The target was the ubiquitin-like domain-containing protein of a Candidatus Rokubacteria bacterium.

Target sequence: METKHHVINIVVEVDGRNRHVRFETSPITGREIRERAGAPLTDDLTQLVHGKPSGGNIGLDDLVAIKDGDHFIALPTGTVS

Starting nanobody, numbered sequentially along the chain: QVQLVESGGGLVQAGGSLRLSCAASGRTSDIYVVGWFRQAPGKEREFVAAISWRAGDTYYADSVKGRFTISRDNAKNTVYLQMNSLKPEDTAVYYCAAVSTSTRGKITRGSYGYWGQGTQVTVSS

Modelled complex:
Amino acid sequence: METKHHVINIVVEVDGRNRHVRFETSPITGREIRERAGAPLTDDLTQLVHGKPSGGNIGLDDLVAIKDGDHFIALPTGTVS
Amino acid sequence: QVQLVESGGGLVQAGGSLRLSCAASGRTSDIYVVGWFRQAPGKEREFVAAISWRAGDTYYADSVKGRFTISRDNAKNTVYLQMNSLKPEDTAVYYCAAVSTSTRGKITRGSYGYWGQGTQVTVSS
């Protein structure tokens, strides 16, 4: 690992609160996003693009290409976002 | 804009080893993830292993964990798949594929926009 690294800051909405979560690598699993944000593993995880859900549910083992400023929402299964 | 060329395939006895190479050329700064897929006759193309281009994180299908190792040599723009303890069911055409840095969100098989021509691996019993 080089001494230079990139920090990717994302926002995950959990229980109506935005959590700022940092990663040094991408892609990242949906499991890791939930764990780092403090969301239950049983929640649906969905990316928000321009404030609207995009791409459907991100499963625990799905890889996600994250970029700085990306926004996700974690909701109990079956909750409309 | 990215070309991928696989090599290293061939015929090998069960229990043997092969090393596949995937040489990348063109706009290699656009590469985000390199993966290996395989397709046996009459079957869908399936994921084998992937490596993130810059960070070097590795991911494997359950069927190959412990037997296959993916690695990279950034100086040569080349990704390798070391296949040990080969079984007849590993017989397939192996494809190298890449995900562009422009990709966002969930990565699926459809996210791989660059594909090589494939290299045949045949494992005899």
């Amino acid at each position: 690992m080089e001494t230079k690294h990139h920090v990717i800051n994302i926002v995950v909405e959990v229980d109506g609160r935005n959590r700022h979560v940092r990663f040094e690598t991408s892609p990242i699993t949906g499991r890791e996003i939930r764990e780092r944000a403090g969301a239950p593993l049983t929640d649906d995880l969905t990316q928000l693009v321009h404030g609207k859900p995009s791409g459907g549910n991100i499963g625990l083992d799905d890889l996600v290409a994250i970029k700085d400023g990306d926004h996700f929402i974690a909701l109990p299964t079956g909750t409309v976002s | 804009q990215v070309q991928l060329v696989e090599s290293g395939g061939g015929l090998v006895q069960a229990g043997g080893s092969l090393r596949l190479s995937c040489a990348a050329s063109g706009r290699t700064s656009d590469i985000y993830v390199v993966g290996w897929f395989r397709q046996a006759p009459g079957k869908e193309r399936e994921f084998v292993a992937a490596i993130s281009w810059r960070a070097g994180d590795t991911y494997y299908a359950d069927s190959v964990k412990g037997r296959f190792t993916i690695s990279r040599d950034n100086a040569k723009n080349t990704v390798y798949l070391q296949m040990n303890s080969l079984k007849p069911e590993d017989t397939a055409v192996y494809y190298c594929a890449a995900v562009s840095t422009s990709t966002r969100g969930k990565i699926t098989r459809g996210s791989y926009g660059y594909w090589g021509q494939g290299t045949q691996v045949t494992v005899s019993s």

All structures and binding effects described here were predicted by computation, and none was measured.

## Round 1: T103→D

The first edit put aspartate in place of the binder's T103, a CDR3 residue that only grazed target A65 and K67. Modeling suggested that, upon T103→D, the binder lost much of its affinity for the target. No reliable binding arrangement emerged, so the cause was unclear, but a nearby lysine was evidently not enough to make an acid welcome. The starting design remained the parent.

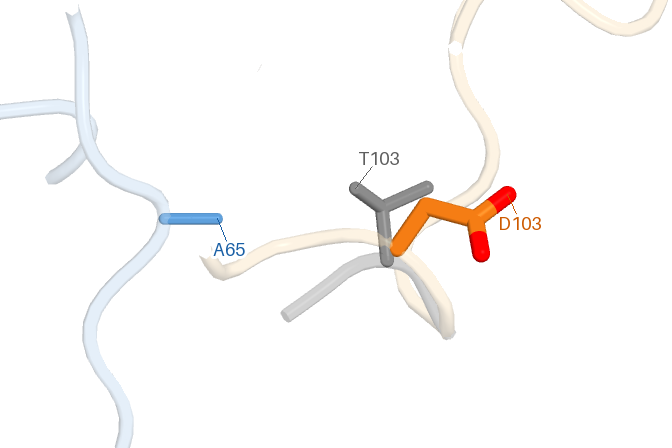
T103→D overlaid on the parent's pose near target A65, with the old side chain gray, the new one orange and the target blue. The close-ups each come from a single predicted structure, whose polar contacts are dashed; only those that persist from model to model count as bonds in the text.

## Round 2: R104→N

Next along CDR3, R104 rested against target K67 and was changed to asparagine. The short version for R104→N: better predicted binding. N104 kept the K67 contact and hydrogen-bonded to target D70 and the backbone of A65. Elsewhere, binder T103 gained a backbone hydrogen bond to K67, and binder K106 met target I58. A compact, neutral amide probably suited this polar patch better than a positive charge beside a lysine. This variant became the parent.

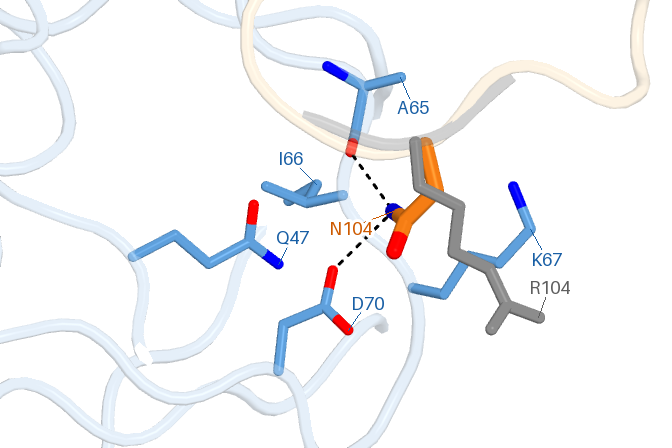
R104→N with target Q47, A65, I66, K67 and D70.

## Round 3: N104→I

Isoleucine replaced the binder's N104, which touched target K67 and hydrogen-bonded to A65 and D70. On a quick pass, N104→I seemed to hurt modeled binding. Isoleucine only brushed A65 and K67. Its hydrocarbon side chain could make neither hydrogen bond and apparently offered little packing in return.

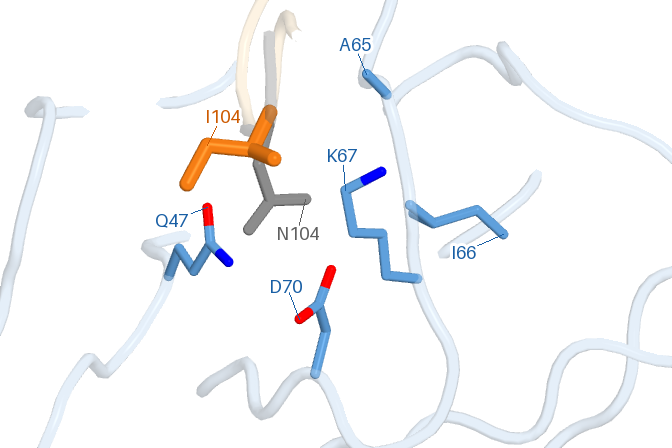
N104→I beside target Q47, A65, I66, K67 and D70.

## Round 4: G105→F

G105 in CDR3, whose backbone hydrogen-bonded to that of target A65, was changed to phenylalanine. The G105→F variant was predicted to leave the binder far less able to bind the target. The complex could no longer be modeled with confidence. Where two backbones approached this closely, there was probably no room for a ring.

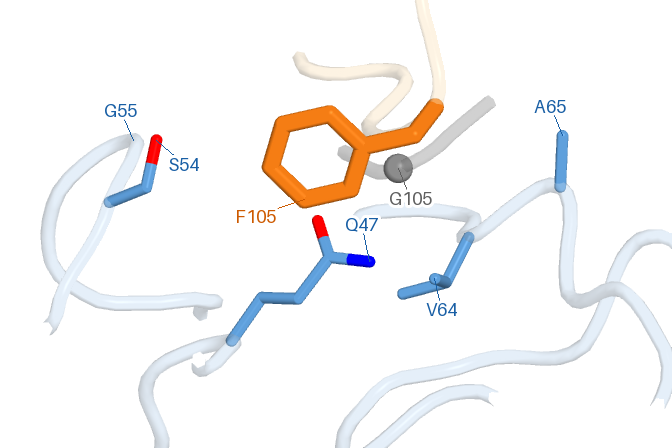
G105→F with target Q47, S54, G55, V64 and A65.

## Round 5: N104→V

Valine was tried in place of binder N104, the neighbor of target K67 and hydrogen-bond partner of A65 and D70. If N104→V were made, the model indicated, binding would probably be compromised. Valine lay against K67 but formed neither bond. As with isoleucine, a nonpolar side chain branching close to the backbone seemed a poor trade for the amide.

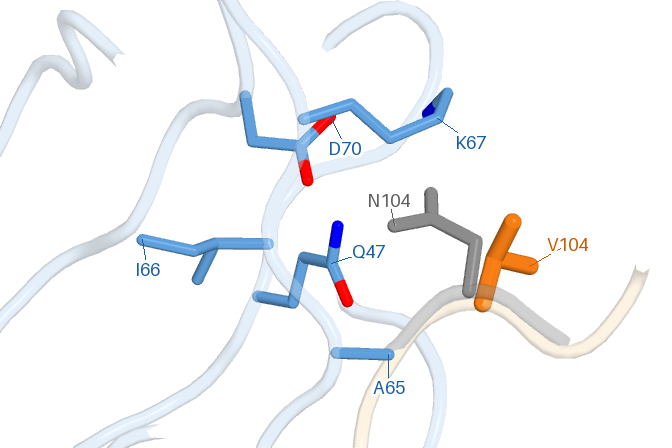
N104→V near target Q47, A65, I66, K67 and D70.

## Round 6: G105→A

This edit added a single methyl group to binder G105, at its backbone link with target A65. The prediction for G105→A against the target: strongly unfavorable. No dependable complex was found. That so small an addition mattered suggested either very tight space or a backbone shape that only glycine adopts easily.

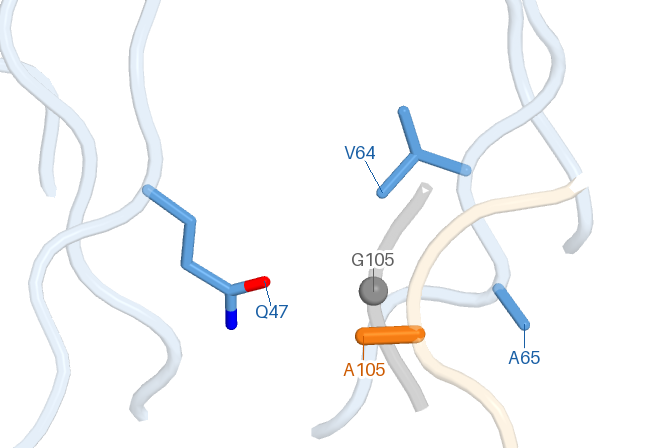
G105→A with target Q47, V64 and A65.

## Round 7: K106→V

K106 in CDR3 formed a salt bridge with target D62, lay along I58 and D62, and hydrogen-bonded to the backbone of N57. Modeling suggested that, upon K106→V, the binder's affinity fell sharply. The variant could not be placed reliably on the target. Valine may have been too short to cover that surface, and its branched beta carbon may have strained the loop.

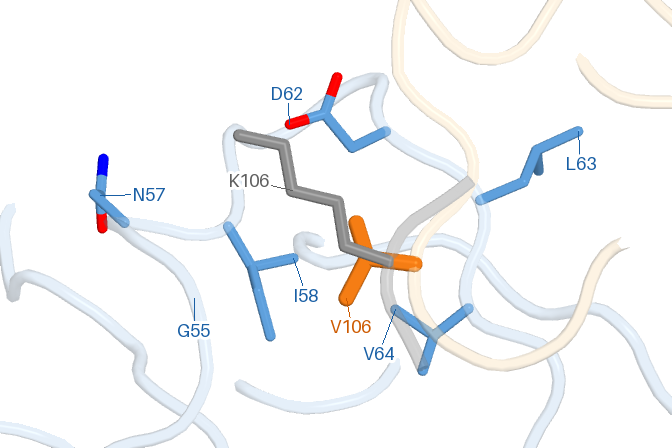
K106→V among target G55, N57, I58, D62, L63 and V64.

## Round 8: N104→H

Histidine took the place of binder N104, which contacted target A65, K67 and D70. In short, the prediction for N104→H was better binding. H104 leaned on both K67 and D70 and kept a hydrogen bond to D70. The bond to A65 disappeared, as did those from binder Y59 to target P27 and from binder T103 to K67. A flat ring combining packing with polarity may have outweighed those losses. The variant became the new parent.

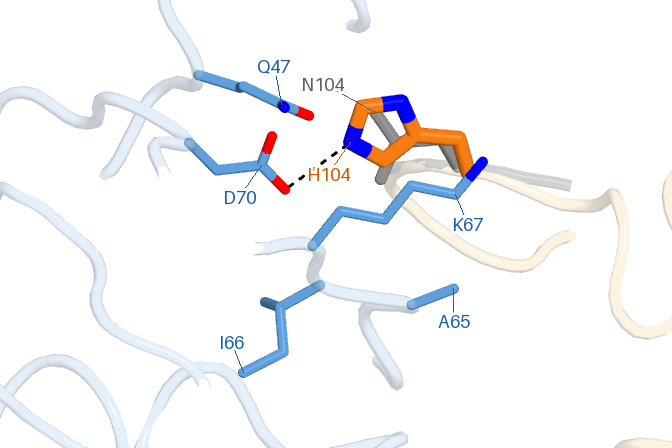
N104→H with target Q47, A65, I66, K67 and D70.

## Round 9: V33→P

In CDR1, V33 sat against target P27 and was changed to proline. A quick look at V33→P: it seemed to hurt predicted binding badly. P33 still met P27, but binder Y32 lost its hydrogen bond to target S26, and binder S52 lost touch with P27. Proline restricts the backbone and lacks an amide hydrogen, so it plausibly displaced its neighbors while preserving its own contact.

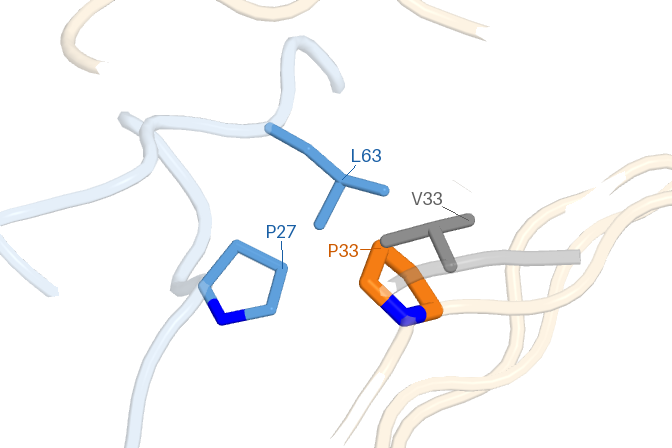
V33→P beside target P27 and L63.

## Round 10: K106→D

Aspartate reversed the charge of binder K106, which reached target N57 and I58 and paired with D62. The K106→D variant was expected to be much less able to bind. It yielded no trustworthy bound structure. A short acidic side chain would probably both give up lysine's packing and repel D62.

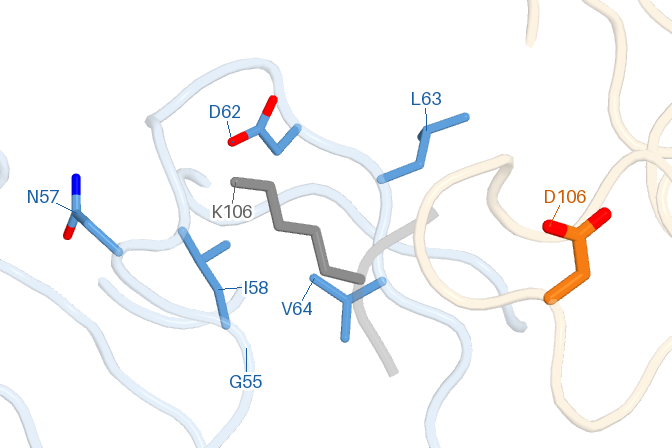
K106→D overlaid on the parent's pose, with target G55, N57, I58, D62, L63 and V64.

## Round 11: K106→Q

The same binder lysine, with its bond to target N57 and salt bridge to D62, was changed to glutamine. Were K106→Q made, binding would probably be weakened, according to the model. Q106 stayed against target I58 and D62 and hydrogen-bonded to D62, but lost the salt bridge and the N57 bond. Binder Y59 regained its bond to target P27, while binder S52 lost contact there. The neutral amide apparently made up only part of what lysine had supplied.

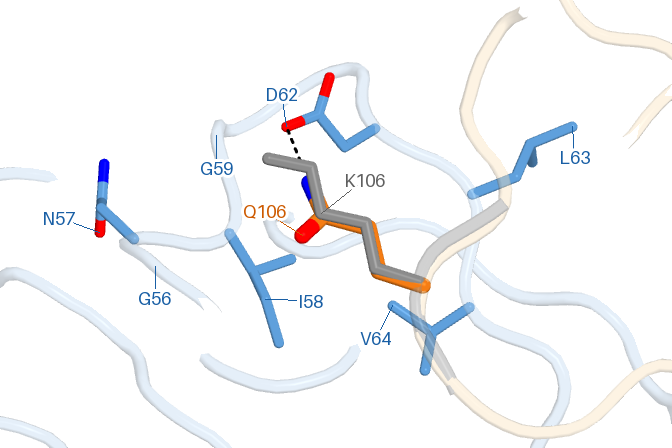
K106→Q with target residues including N57, I58 and D62.

## Round 12: Y32→D

Y32 in CDR1 hydrogen-bonded to target S26 and covered S26, P27 and A65 before being exchanged for aspartate. For binding to the target, Y32→D was computed to be unfavorable. D32 made no lasting contact. A small charged group was probably ill matched to the nonpolar surfaces of P27 and A65.

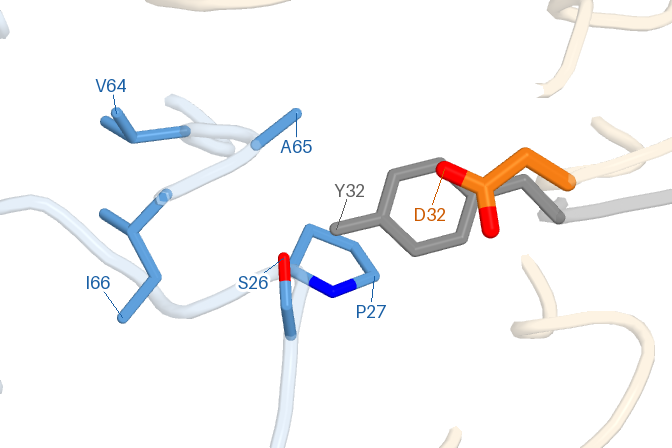
Y32→D near target S26, P27, V64, A65 and I66.

## Round 13: Y32→L

Leucine replaced binder Y32, removing the ring that lay over target S26, P27 and A65. Modeling suggested that, upon Y32→L, the binder gained affinity for the target. L32 settled against P27, with no hydrogen bond to S26. The contacts alone did not explain the gain, though a compact hydrophobic side chain may have fitted the proline ring more comfortably. The edit was carried forward.

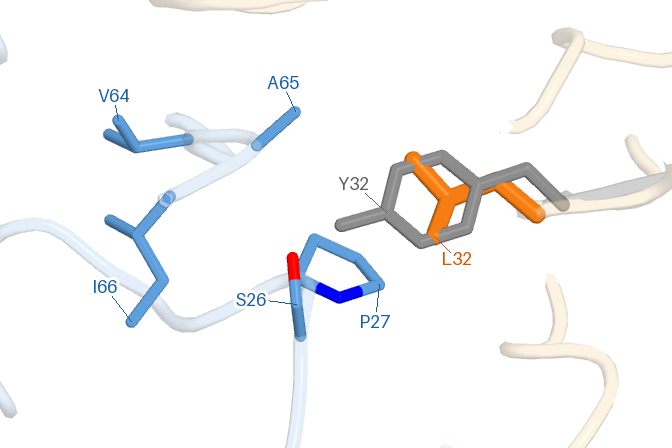
Y32→L with target S26, P27, V64, A65 and I66.

## Round 14: Y59→M + G105→N

Two edits came together: methionine for Y59 in CDR2, which touched target T29 and L63, and asparagine for binder G105, the backbone partner of target A65. The short version for Y59→M + G105→N: likely far worse binding in the model. No credible complex was obtained. Earlier rounds made the loss of glycine the natural suspect, but the effect of Y59→M could not be separated from it.

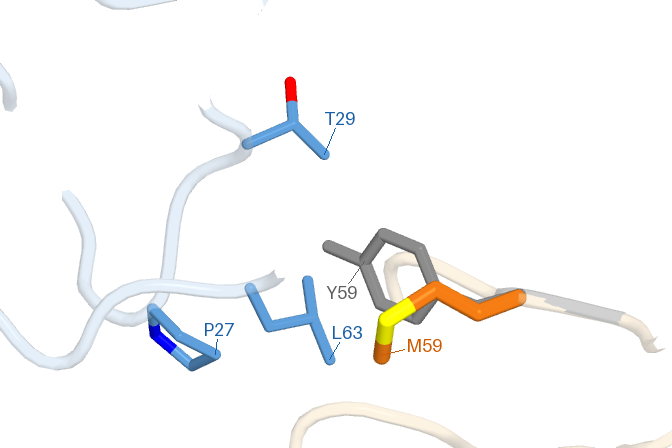
Y59→M overlaid on the parent's pose, with target P27, T29 and L63.

## Round 15: K106→L

Leucine was substituted for binder K106, which engaged target N57, I58 and D62. On a quick pass, K106→L seemed about neutral for predicted binding. L106 lost the salt bridge and hydrogen bond yet still pressed against I58 and D62. Much of lysine's value may therefore have come from its hydrocarbon stem, which leucine could mimic better than short valine or polar glutamine. The parent kept its lysine.

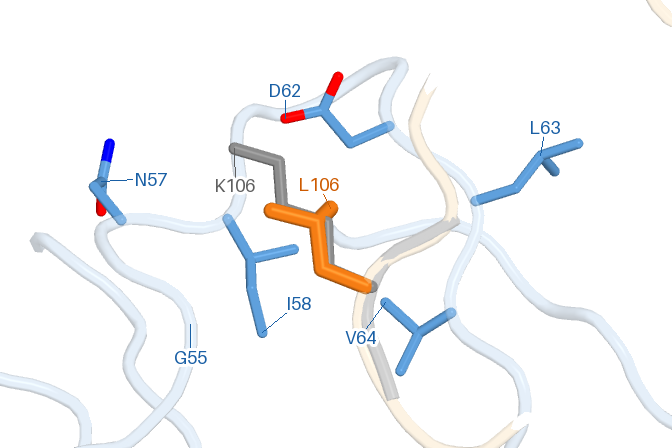
K106→L among target G55, N57, I58, D62, L63 and V64.

## Round 16: H104→Y + R109→M

Both edits fell in CDR3, where H104 touched target K67 and hydrogen-bonded to D70, and R109 had no persistent target contact. The H104→Y + R109→M variant was predicted to leave the binder better able to bind. Y104 gave up D70 and lay against target I66 and K67, while M109 stayed out of regular contact. The larger ring may have provided better packing, but an indirect effect of removing the arginine was also possible, and neither edit was tested alone. Both entered the parent.

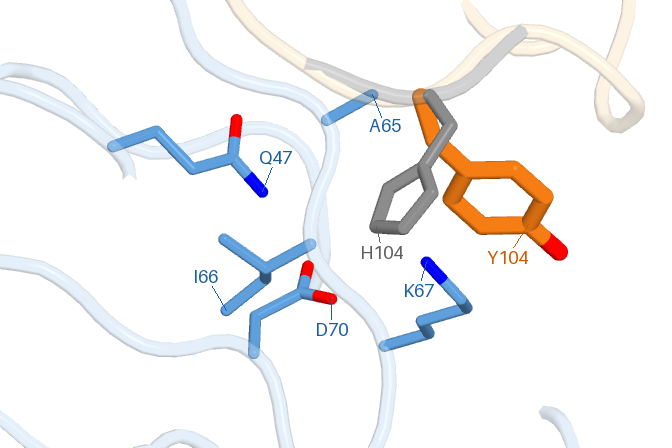
H104→Y with target Q47, A65, I66, K67 and D70.

## Round 17: I107→P

Proline replaced I107 in CDR3, which nestled among target P27, L63 and A65 and shared a backbone hydrogen bond with L63. If I107→P were made, binding would be expected to suffer severely. The model found no convincing way to seat the binder. Proline probably disrupted the backbone pairing while also withdrawing a well-placed hydrophobic side chain.

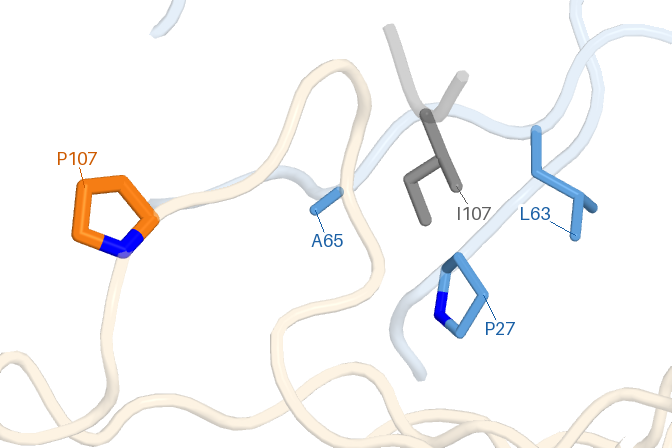
I107→P overlaid on the parent's pose, with target P27, L63 and A65.

## Round 18: Y104→L

Binder Y104, spanning target I66 and K67, was changed to leucine. The computed verdict on Y104→L and target binding: unfavorable. L104 reached only K67. Together with isoleucine and valine, this suggested that hydrophobicity alone was insufficient here, and that a flat ring or a polar group mattered.

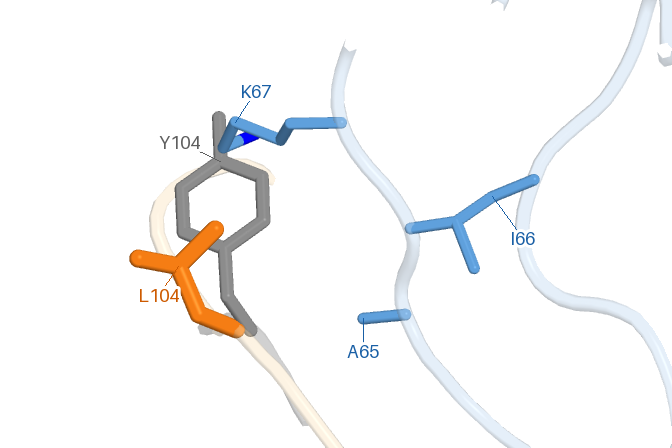
Y104→L beside target A65, I66 and K67.

## Round 19: T103→P

Binder T103, in only glancing contact with target A65, was changed to proline. Modeling suggested that, upon T103→P, the binder lost a great deal of affinity. P103 still skimmed A65, and binder Y104 even gained a contact with that residue, so the contacts did not account for the loss. Proline may have constrained CDR3 unfavorably, and the parent was retained.

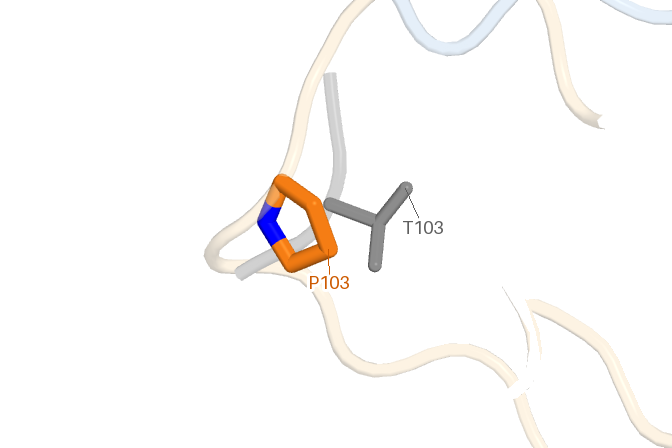
T103→P, with no target residue close enough to be drawn.

## The resulting design

The best design carried Y32→L + R104→Y + R109→M relative to the start. Its predicted binding was far better, and its interface was modeled with confidence.

Final sequence: QVQLVESGGGLVQAGGSLRLSCAASGRTSDILVVGWFRQAPGKEREFVAAISWRAGDTYYADSVKGRFTISRDNAKNTVYLQMNSLKPEDTAVYYCAAVSTSTYGKITMGSYGYWGQGTQVTVSS

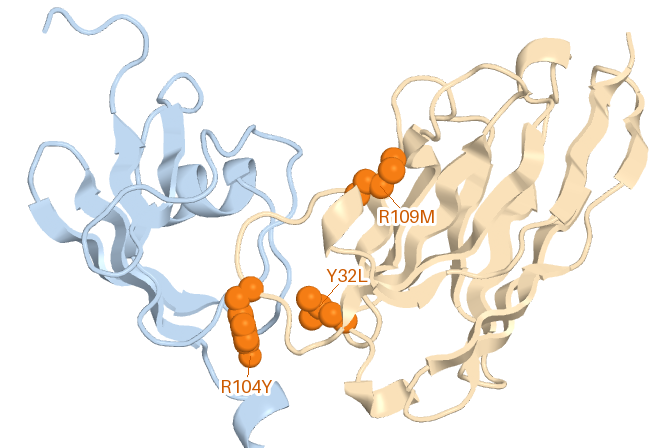
The final complex, with the target pale blue, the binder pale orange and the side chains that differ from the start as orange spheres.

The predictions favored a binder whose CDR3 paired backbone to backbone with target A65 and L63, using glycine at binder position 105 and isoleucine at 107. Between them, position 106 did best with enough hydrocarbon reach to cover target I58 and D62, with lysine and leucine serving about equally. At binder position 104, asparagine improved on arginine and histidine improved on asparagine, while the best design placed tyrosine, introduced alongside M109, against target I66 and K67.

Around target P27, the predictions favored nonpolar contact from binder L32, V33 and I107. Binder A55 and Y59 extended the interface to target T25, T29 and L63, although their individual preferences were not established. The changes to avoid in the binder, by these predictions, were any side chain at 105, aliphatic residues at 104, valine or glutamine at 106, aspartate at 32, 103 or 106, and proline at 33, 103 or 107.